Scientist: How does an antibody grip a site where exposed methionines and other greasy side chains lie beside a mix of acidic and basic ones? The target is a DUF982 domain-containing protein from Mesorhizobium.

Target sequence: MNCDRDGSRHSSSERITPLRRCCLRSQGVAVMRDEQFDIPVTIESERIGRPLAVTRTVQAASLLVDKWPDEKRGPKYRAALKAMMDAMEQRRAVGSARRAFAAAAKEADVFVREGRH

Starting antibody Fv: VH: DVQLQESGPSLVKPSQTLSLTCSVTGDTDSSFYWSWIRKFPGNRLEYMGYVSYSGSTYYNPSLKSRISITRDTSKNQYYLDLNSVTTEDTATYYCANRLGSYWGQGTLVTVSA VL: DIVLTQSPATLSVTPGNSVSLSCRASQSVSGLLHWYQQKSHESPRLLIKYVSIRESGIPSRFSGSGSGTDFTLSINSVETEDFGMYFCQQALERPLTFGGGTKLEIK

A model of the two together, with the target as the first chain:
């Protein structure tokens, strides 16, 4: 959680203080950041046979894009992918994105749990 | 880590089928999508299609009637068949994972009489 | 199909100087925009994923930025090993598409 420390902006669209991303976004420049989930989402793929804890937005996005079966890509999948991108752009709370990812995992029948146990 | 290597003929005659193999080592127990991409003379890249570990496929509509991507999961090998080739199919062919974080070395295939 | 237009087609630079490469999409790609480097006689190498996230092992002199349909790869203090081709790629809609590339060459 970083809000603007000094309120000033660079002469460009970038800011030197990342502290205001939840309140004062760097609008007009898409700066994607890997964010950590507030709690992990554990999924289980039949192919690896063991639970995988998903803890970060880039990890979740990569699973959705690269490893999610095409036949399991329903409405929750699409919402989760958008939610990951929005969170990485600081336009959505990470907890909201994590919940969307958990919903996609339930839709795909790979959900195990949310939380650290 | 994952390593990919393409193999197959470097010369194919027009109207024949181009057949290539991608051998994957390292991460062999995943439901990853494995892709074929080609680079034409002049540096244009074309995404040809992909196959999943479960056998689900996607093909670029520009190649749909000519392309087949298959796999043998016991060998961790992924195959490209491109039918009815012409000289315009001359390119360097790559296999890669869908995210593009791992690429094979590429193999130049020339289609020539 | 989403068309990615890269400019300039060729960029000549003296090592030590900084450059910016442009990629413009025909429609929004929703942050699913990647950059690859391809040196002579090598395979493409993923540099930047999701607009601005460096792939592991990529030097910090490479950075990405952009918004909407307009994206930039920046190379701060170009080194001699950086010369080669640079491609952007969108991963939002099938068919996945690449830009036409920018050749970075020694001035």
């Amino acid at each position: 959680m970083n809000c603007d420390r000094d309120g000033s902006r660079h002469s460009s669209s970038e800011r030197i203080t990342p502290l205001r991303r939840c309140c004062l976004r760097s609008q007009g420049v898409a700066v994607m950041r890997d964010e950590q989930f507030d709690i992990p989402v554990t999924i289980e793929s039949e192919r690896i046979g063991r639970p995988l804890a998903v803890t970060r937005t880039v990890q979740a996005a990569s699973l959705l894009v690269d490893k999610w079966p095409d036949e399991k890509r329903g409405p929750k999948y699409r919402a989760a992918l958008k939610a990951m991108m929005d969170a990485m752009e600081q336009r959505r709370a990470v907890g909201s994105a994590r919940r969307a990812f958990a919903a996609a995992a339930k839709e795909a029948d790979v959900f195990v749990r949310e939380g650290r146990h | 880590d994952v390593q990919l290597q393409e193999s197959g003929p470097s010369l194919v005659k027009p109207s024949q089928t181009l057949s290539l193999t991608c051998s994957v080592t390292g991460d062999t127990d995943s439901s990853f999508y494995w892709s074929w991409i080609r680079k034409f003379p002049g540096n244009r890249l074309e995404y040809m299609g992909y196959v999943s570990y479960s056998g689900s496929t996607y093909y670029n509509p520009s190649l749909k009637s000519r392309i087949s991507i298959t796999r043998d999961t016991s060998k961790n090998q992924y195959y490209l068949d491109l039918n009815s080739v012409t000289t315009e199919d001359t390119a360097t062919y790559y296999c890669a994972n869908r995210l593009g974080s791992y690429w094979g070395q590429g193999t130049l295939v020339t289609v020539s009489a | 199909d989403i068309v990615l237009t890269q400019s300039p087609a060729t960029l000549s630079v003296t090592p030590g100087n900084s450059v910016s490469l442009s990629c413009r999409a025909s429609q929004s790609v929703s942050g699913l925009l990647h950059w690859y480097q391809q040196k002579s006689h090598e395979s493409p190498r993923l540099l930047i994923k999701y607009v601005s996230i460096r792939e592991s092992g990529i030097p910090s002199r490479f950075s990405g930025s952009g918004s909407g349909t307009d994206f930039t790869l920046s190379i701060n203090s170009v080194e001699t090993e950086d010369f080669g081709m640079y491609f952007c790629q969108q991963a939002l809609e099938r068919p996945l598409t690449f830009g036409g590339g920018t050749k970075l060459e020694i001035k």

Colleague: It has to cover the nonpolar surface without burying charges that lack partners. All structures and binding outcomes here are computed, not measured. H: and L: mark the antibody's heavy and light chains, and unprefixed residues belong to the target. Numbering runs sequentially along each chain, without an antibody scheme. Each variant is compared with its parent, the best design so far.

Scientist: What does H:D29I do in CDR-H1?

Colleague: Computed binding is about unchanged. H:Asp29 only grazes Arg47, and isoleucine finds no steady partner. H:Ser30 loses its backbone hydrogen bond to Arg47 and H:Arg98 its packing on Asp66, apparently at little cost. The starting design remains the parent.

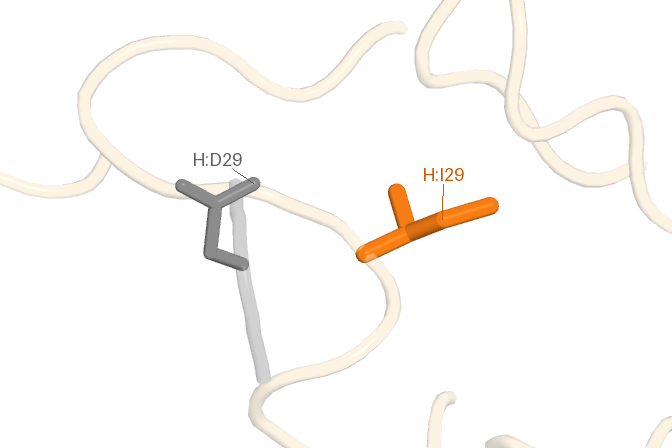
H:D29I, with the old binder laid onto the new pose, old side chain gray and new orange; target residues, blue in close-ups, are too distant to appear. Here and below, any dashes link polar atoms that lie close in one sampled model; some don't hold up in repeat predictions, and the text doesn't count them.

Scientist: And H:Y33M in CDR-H1 with L:A91S in CDR-L3?

Colleague: The pair ranks higher and becomes the parent. H:Tyr33 lies along Lys67 through Asp70, hydrogen bonding to the backbone of Trp68 and Asp70. Methionine gives up those bonds, keeps the backbone-to-backbone bond with Asp66, and packs on Asp66 and Pro69. H:Arg98 loses its salt bridge to Asp70, but H:Ser52 and H:Tyr53 now reach Pro69, and H:Ser54 bonds to Glu71. A slimmer side chain may let CDR-H2 settle closer, though L:Ser91, newly brushing Val65, could also contribute.

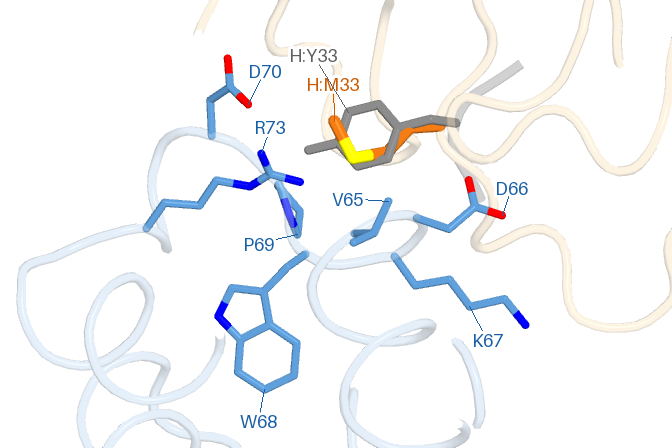
H:Y33M beside Asp66, Lys67, Trp68, Pro69 and Asp70.

Scientist: What about H:F32I with H:Y50F in CDR-H2?

Colleague: Predicted binding is far worse, with no reliable pose. In the parent, H:Phe32 rests against Asp66 and Lys67, while H:Tyr50 packs on Asp70 and hydrogen bonds to it. The variant removes both a flat ring and a hydroxyl donor, and either loss could be responsible.

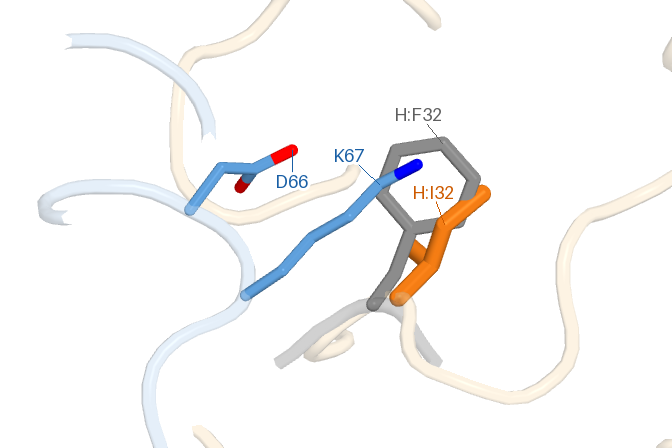
H:F32I beside Asp66 and Lys67.

Scientist: How does the charge reversal H:R98E in CDR-H3 fare?

Colleague: Computed binding goes down sharply. Arginine sits near the like-charged Arg73, but it hydrogen bonds to the Val65 backbone, and its own backbone bonds to Asp66. Glutamate loses both, instead packing on Asp66 and pairing with Lys67. H:Asp29 loses the Lys67 salt bridge it has in this parent, and H:Met33 its backbone bond to Asp66. New CDR-H1 bonds to Arg47 and Lys67 apparently cannot replace that anchoring at the helix end.

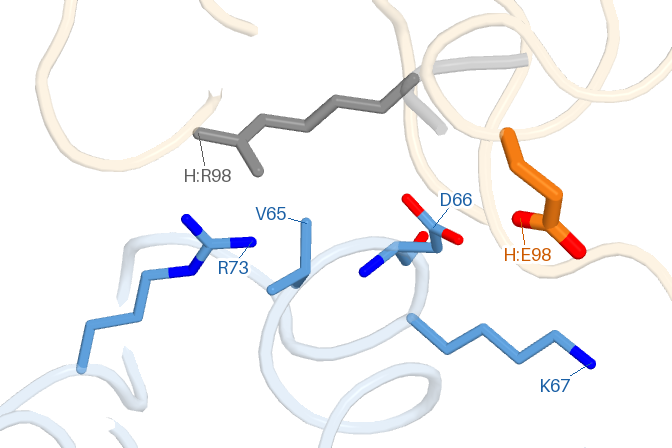
H:R98E with Val65, Asp66, Lys67 and Arg73.

Scientist: Take H:D29Y with L:Y50R in CDR-L2.

Colleague: That variant ranks far lower and has no dependable pose. The parent's H:Asp29 pairs with Lys67, while L:Tyr50 covers Ala61, Met85 and Met88 and hydrogen bonds to Ser62. I suspect a charge suits that greasy patch poorly, but the lost acid could matter too.

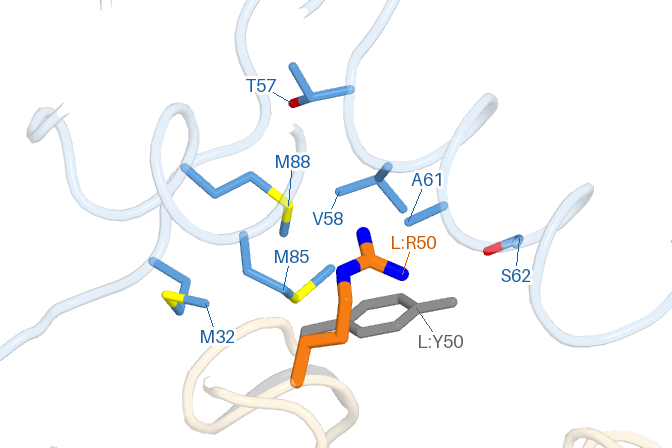
L:Y50R laid onto the earlier pose, with Val58, Ala61, Ser62, Met85 and Met88.

Scientist: What happens with H:Y50H and H:T57M, both in CDR-H2?

Colleague: They rank level with the parent, which stays. Histidine keeps the hydrogen bond to Asp70 without tyrosine's packing, suggesting that a donor may matter more than ring size. H:Thr57 only skims Asp70, and methionine makes no lasting contact. Elsewhere there is a trade: H:Arg98 swaps its Val65 bond for an Asp70 salt bridge, and H:Ser31 replaces H:Asp29 as the polar partner of Lys67.

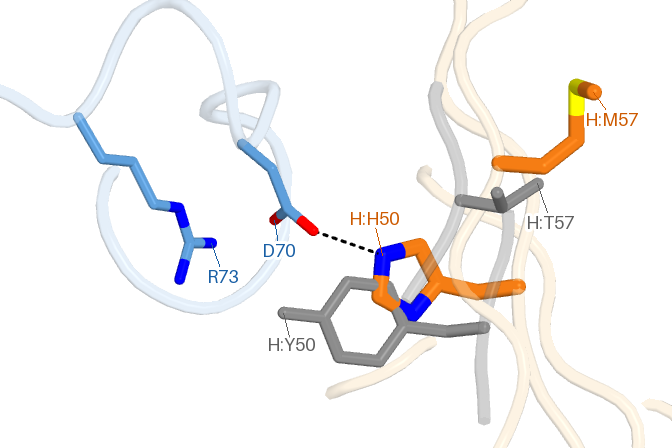
H:Y50H and H:T57M with Asp70 and Arg73.

Scientist: And L:S30I in CDR-L1?

Colleague: Computed binding goes up substantially, and this becomes the parent. Serine hardly reaches Met85, whereas isoleucine packs on Lys82, and L:Glu93 gains a salt bridge to Arg78. Lysine has a long hydrocarbon stem beneath its charge, so a nonpolar branch can lean on it, which may steady the light chain against this helix.

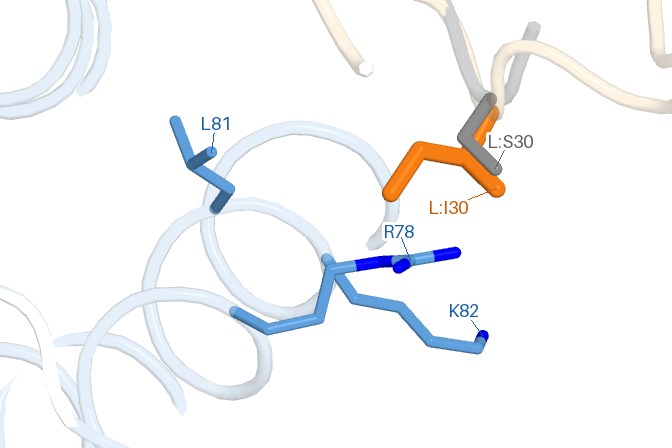
L:S30I with Arg78, Leu81 and Lys82.

Scientist: How about L:G31V in that loop, with L:L92A in CDR-L3?

Colleague: The pair underperforms badly in silico, leaving the pose uncertain. L:Gly31 lightly touches Met32 and Met85, and L:Leu92 packs on Arg78. Valine might crowd the loop or strain its backbone, while alanine shortens the side chain resting on Arg78. These effects cannot be separated.

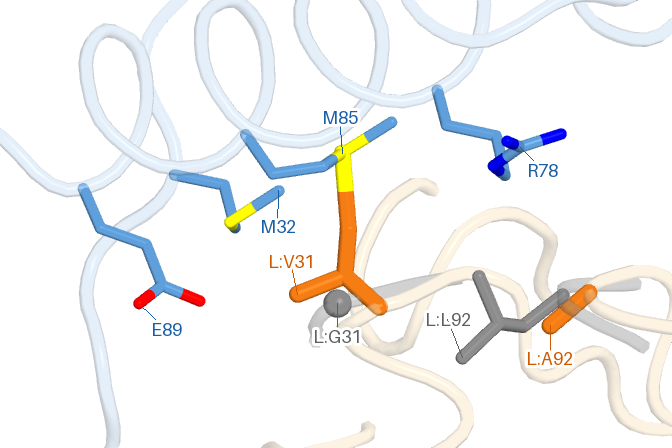
L:G31V and L:L92A with Met32, Arg78, Met85 and Glu89.

Scientist: What do L:R94K and L:L96D do in CDR-L3?

Colleague: Together they outperform the parent in silico, so both are carried forward. Lysine keeps arginine's salt bridge to Asp70, loses its packing there, and sits near Arg73. Neither residue at L:96 holds a target contact. In CDR-H3, H:Arg98 now packs on Val65, while H:Leu99 shifts from Val65 to Ser62 and loses its backbone bond to Asp66. These contacts do not clearly explain the gain.

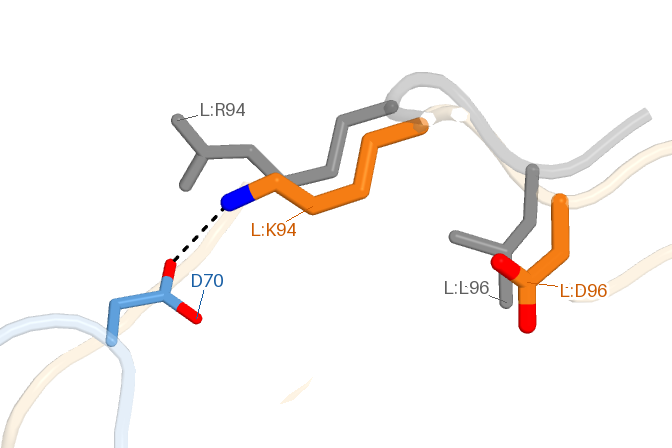
L:R94K and L:L96D with Asp70.

Scientist: Consider H:M33F with L:I53T in CDR-L2.

Colleague: It is predicted to bind much worse, and no trustworthy pose emerges. In this parent, H:Met33 fits against Asp66, Lys67 and Trp68, and L:Ile53 against Met32, Arg33 and Val58. A rigid ring at one site or a smaller, polar side chain at the other could spoil the fit.

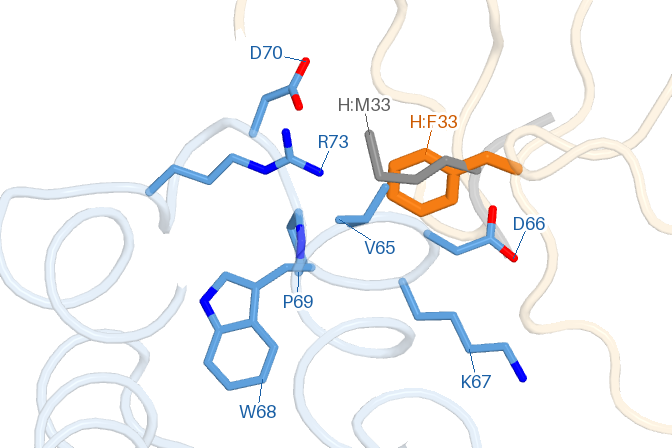
H:M33F beside Asp66, Lys67, Trp68 and Pro69.

Scientist: What about H:F32L with L:L32R in CDR-L1?

Colleague: Computed binding falls steeply, without a credible pose. The variant removes the ring lying on Asp66 and Lys67, and replaces a leucine packed on Met85 with a positive charge, not far from Arg78. Either could hurt. Both variants lacking H:Phe32 rank far lower, but each has another mutation.

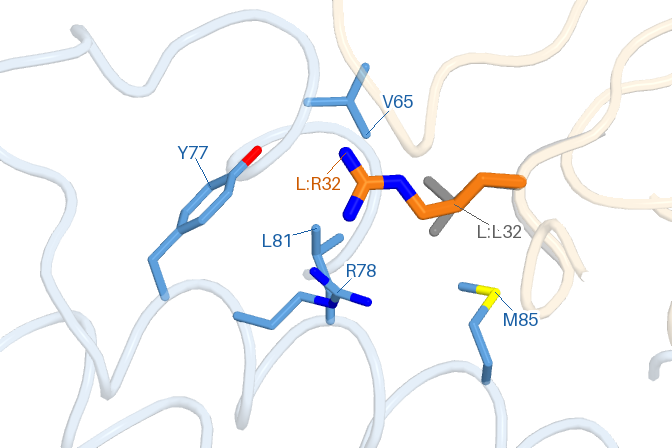
L:L32R laid onto the earlier pose, with Tyr77, Arg78, Leu81 and Met85.

Scientist: And H:T57D with L:S52L in CDR-L2?

Colleague: This ranks far below the parent. L:Ser52 packs on Val31 and Met32 and hydrogen bonds to the Met32 backbone. Leucine keeps only the Met32 packing, while L:Ile53 loses Met32 and H:Leu99 loses Ser62. A small hydroxyl seems to suit that exposed backbone. However, H:Asp57, though as marginal a contact as threonine, puts an acid near Asp70 and may share the blame.

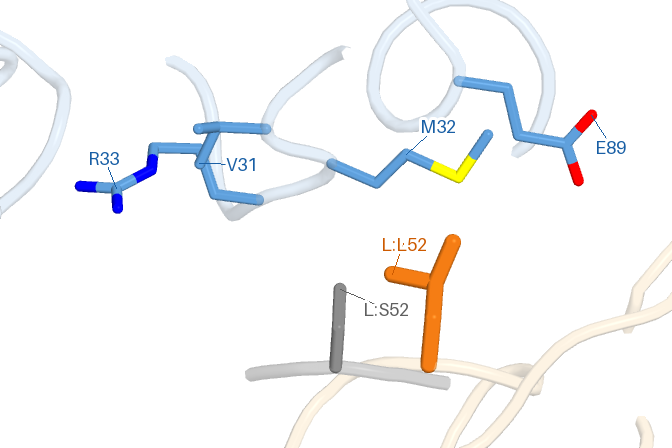
L:S52L with Val31, Met32, Arg33 and Glu89.

Scientist: What does H:M33F do alone?

Colleague: It underperforms by a wide margin in silico, so it could account for its earlier pairing's result without L:I53T. Phenylalanine keeps methionine's contacts, but its neighbours change. H:Ser52 leaves Pro69, H:Ser54 loses Glu71, and H:Arg98 loses its Val65 hydrogen bond, while H:Ser31 gains one to Lys67. Those CDR-H2 contacts are also absent with the starting tyrosine, suggesting that a ring here holds that loop away.

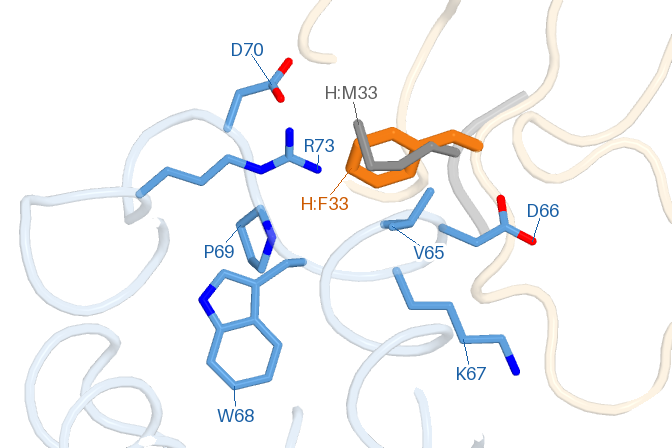
H:M33F with Val65, Asp66, Lys67, Trp68 and Pro69.

Scientist: How does H:M33S fare with H:L99T in CDR-H3?

Colleague: Predicted binding is much worse, and the pose is unresolved. Small polar residues replace both the methionine lying along Asp66 through Trp68 and the leucine packed on Ser62 and Asp66. They probably leave too little bulk against the helix, though neither is tested alone.

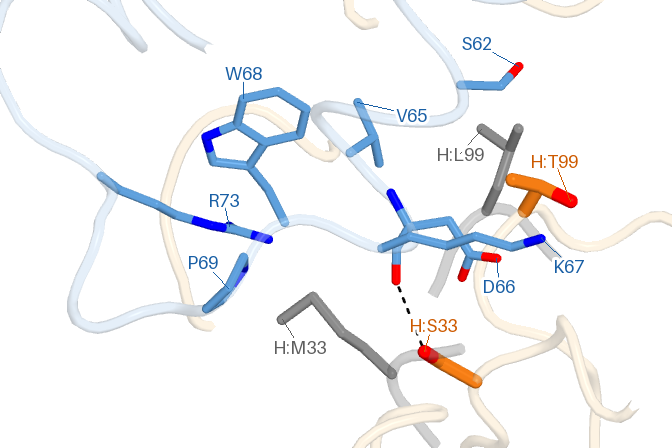
H:M33S and H:L99T with Ser62, Val65, Asp66, Lys67 and Trp68.

Scientist: And H:S30Y in CDR-H1?

Colleague: Computed binding hardly moves, so the parent stays. Serine just brushes Arg47. Tyrosine bonds to it through the backbone, which needs no ring, and H:Met33 loses its packing on Lys67.

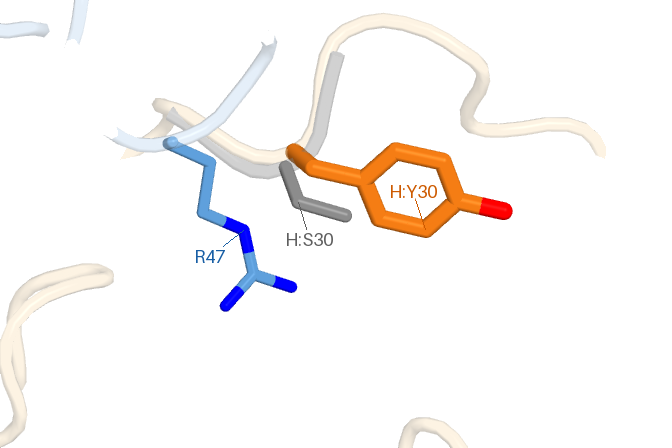
H:S30Y beside Arg47.

Scientist: Which design comes out best overall?

Colleague: The one carrying H:Y33M, L:S30I, L:A91S, L:R94K and L:L96D. It is predicted to bind far better than the start, with a confidently modelled interface.

Final sequence: VH: DVQLQESGPSLVKPSQTLSLTCSVTGDTDSSFMWSWIRKFPGNRLEYMGYVSYSGSTYYNPSLKSRISITRDTSKNQYYLDLNSVTTEDTATYYCANRLGSYWGQGTLVTVSA VL: DIVLTQSPATLSVTPGNSVSLSCRASQSVIGLLHWYQQKSHESPRLLIKYVSIRESGIPSRFSGSGSGTDFTLSINSVETEDFGMYFCQQSLEKPDTFGGGTKLEIK

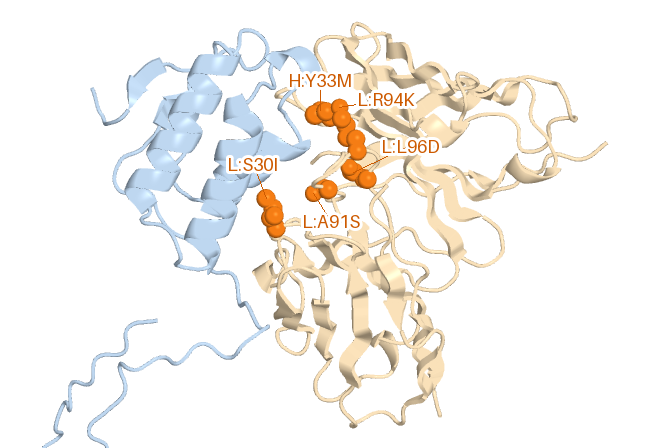
The final complex, with target pale blue, binder pale orange and mutated side chains as orange spheres.

Scientist: So what does this target want from a binder?

Colleague: Around Val65 through Glu71, the predictions favor flexible methionine at H:33 and arginine at H:98, both holding Asp66 through their backbones, with H:Phe32 and H:Leu99 packed alongside. Asp70 is served by a hydrogen bond donor at H:50 and a positive charge at L:94, and Glu71 by the CDR-H2 serines.

On the light chain, the clearest predicted gain is isoleucine at L:30 against Lys82, with L:Leu92 and L:Glu93 meeting Arg78 nearby. The methionine-rich surface is covered by L:Leu32, L:Tyr50 and L:Ile53, with small L:Ser52 bonding to the Met32 backbone.

The predictions argue most directly against phenylalanine at H:33 and glutamate at H:98. With less certainty, because the mutations come in pairs, they discourage arginine against the methionines, extra bulk at L:31 or L:52, and trimming the side chains that pack on the helices.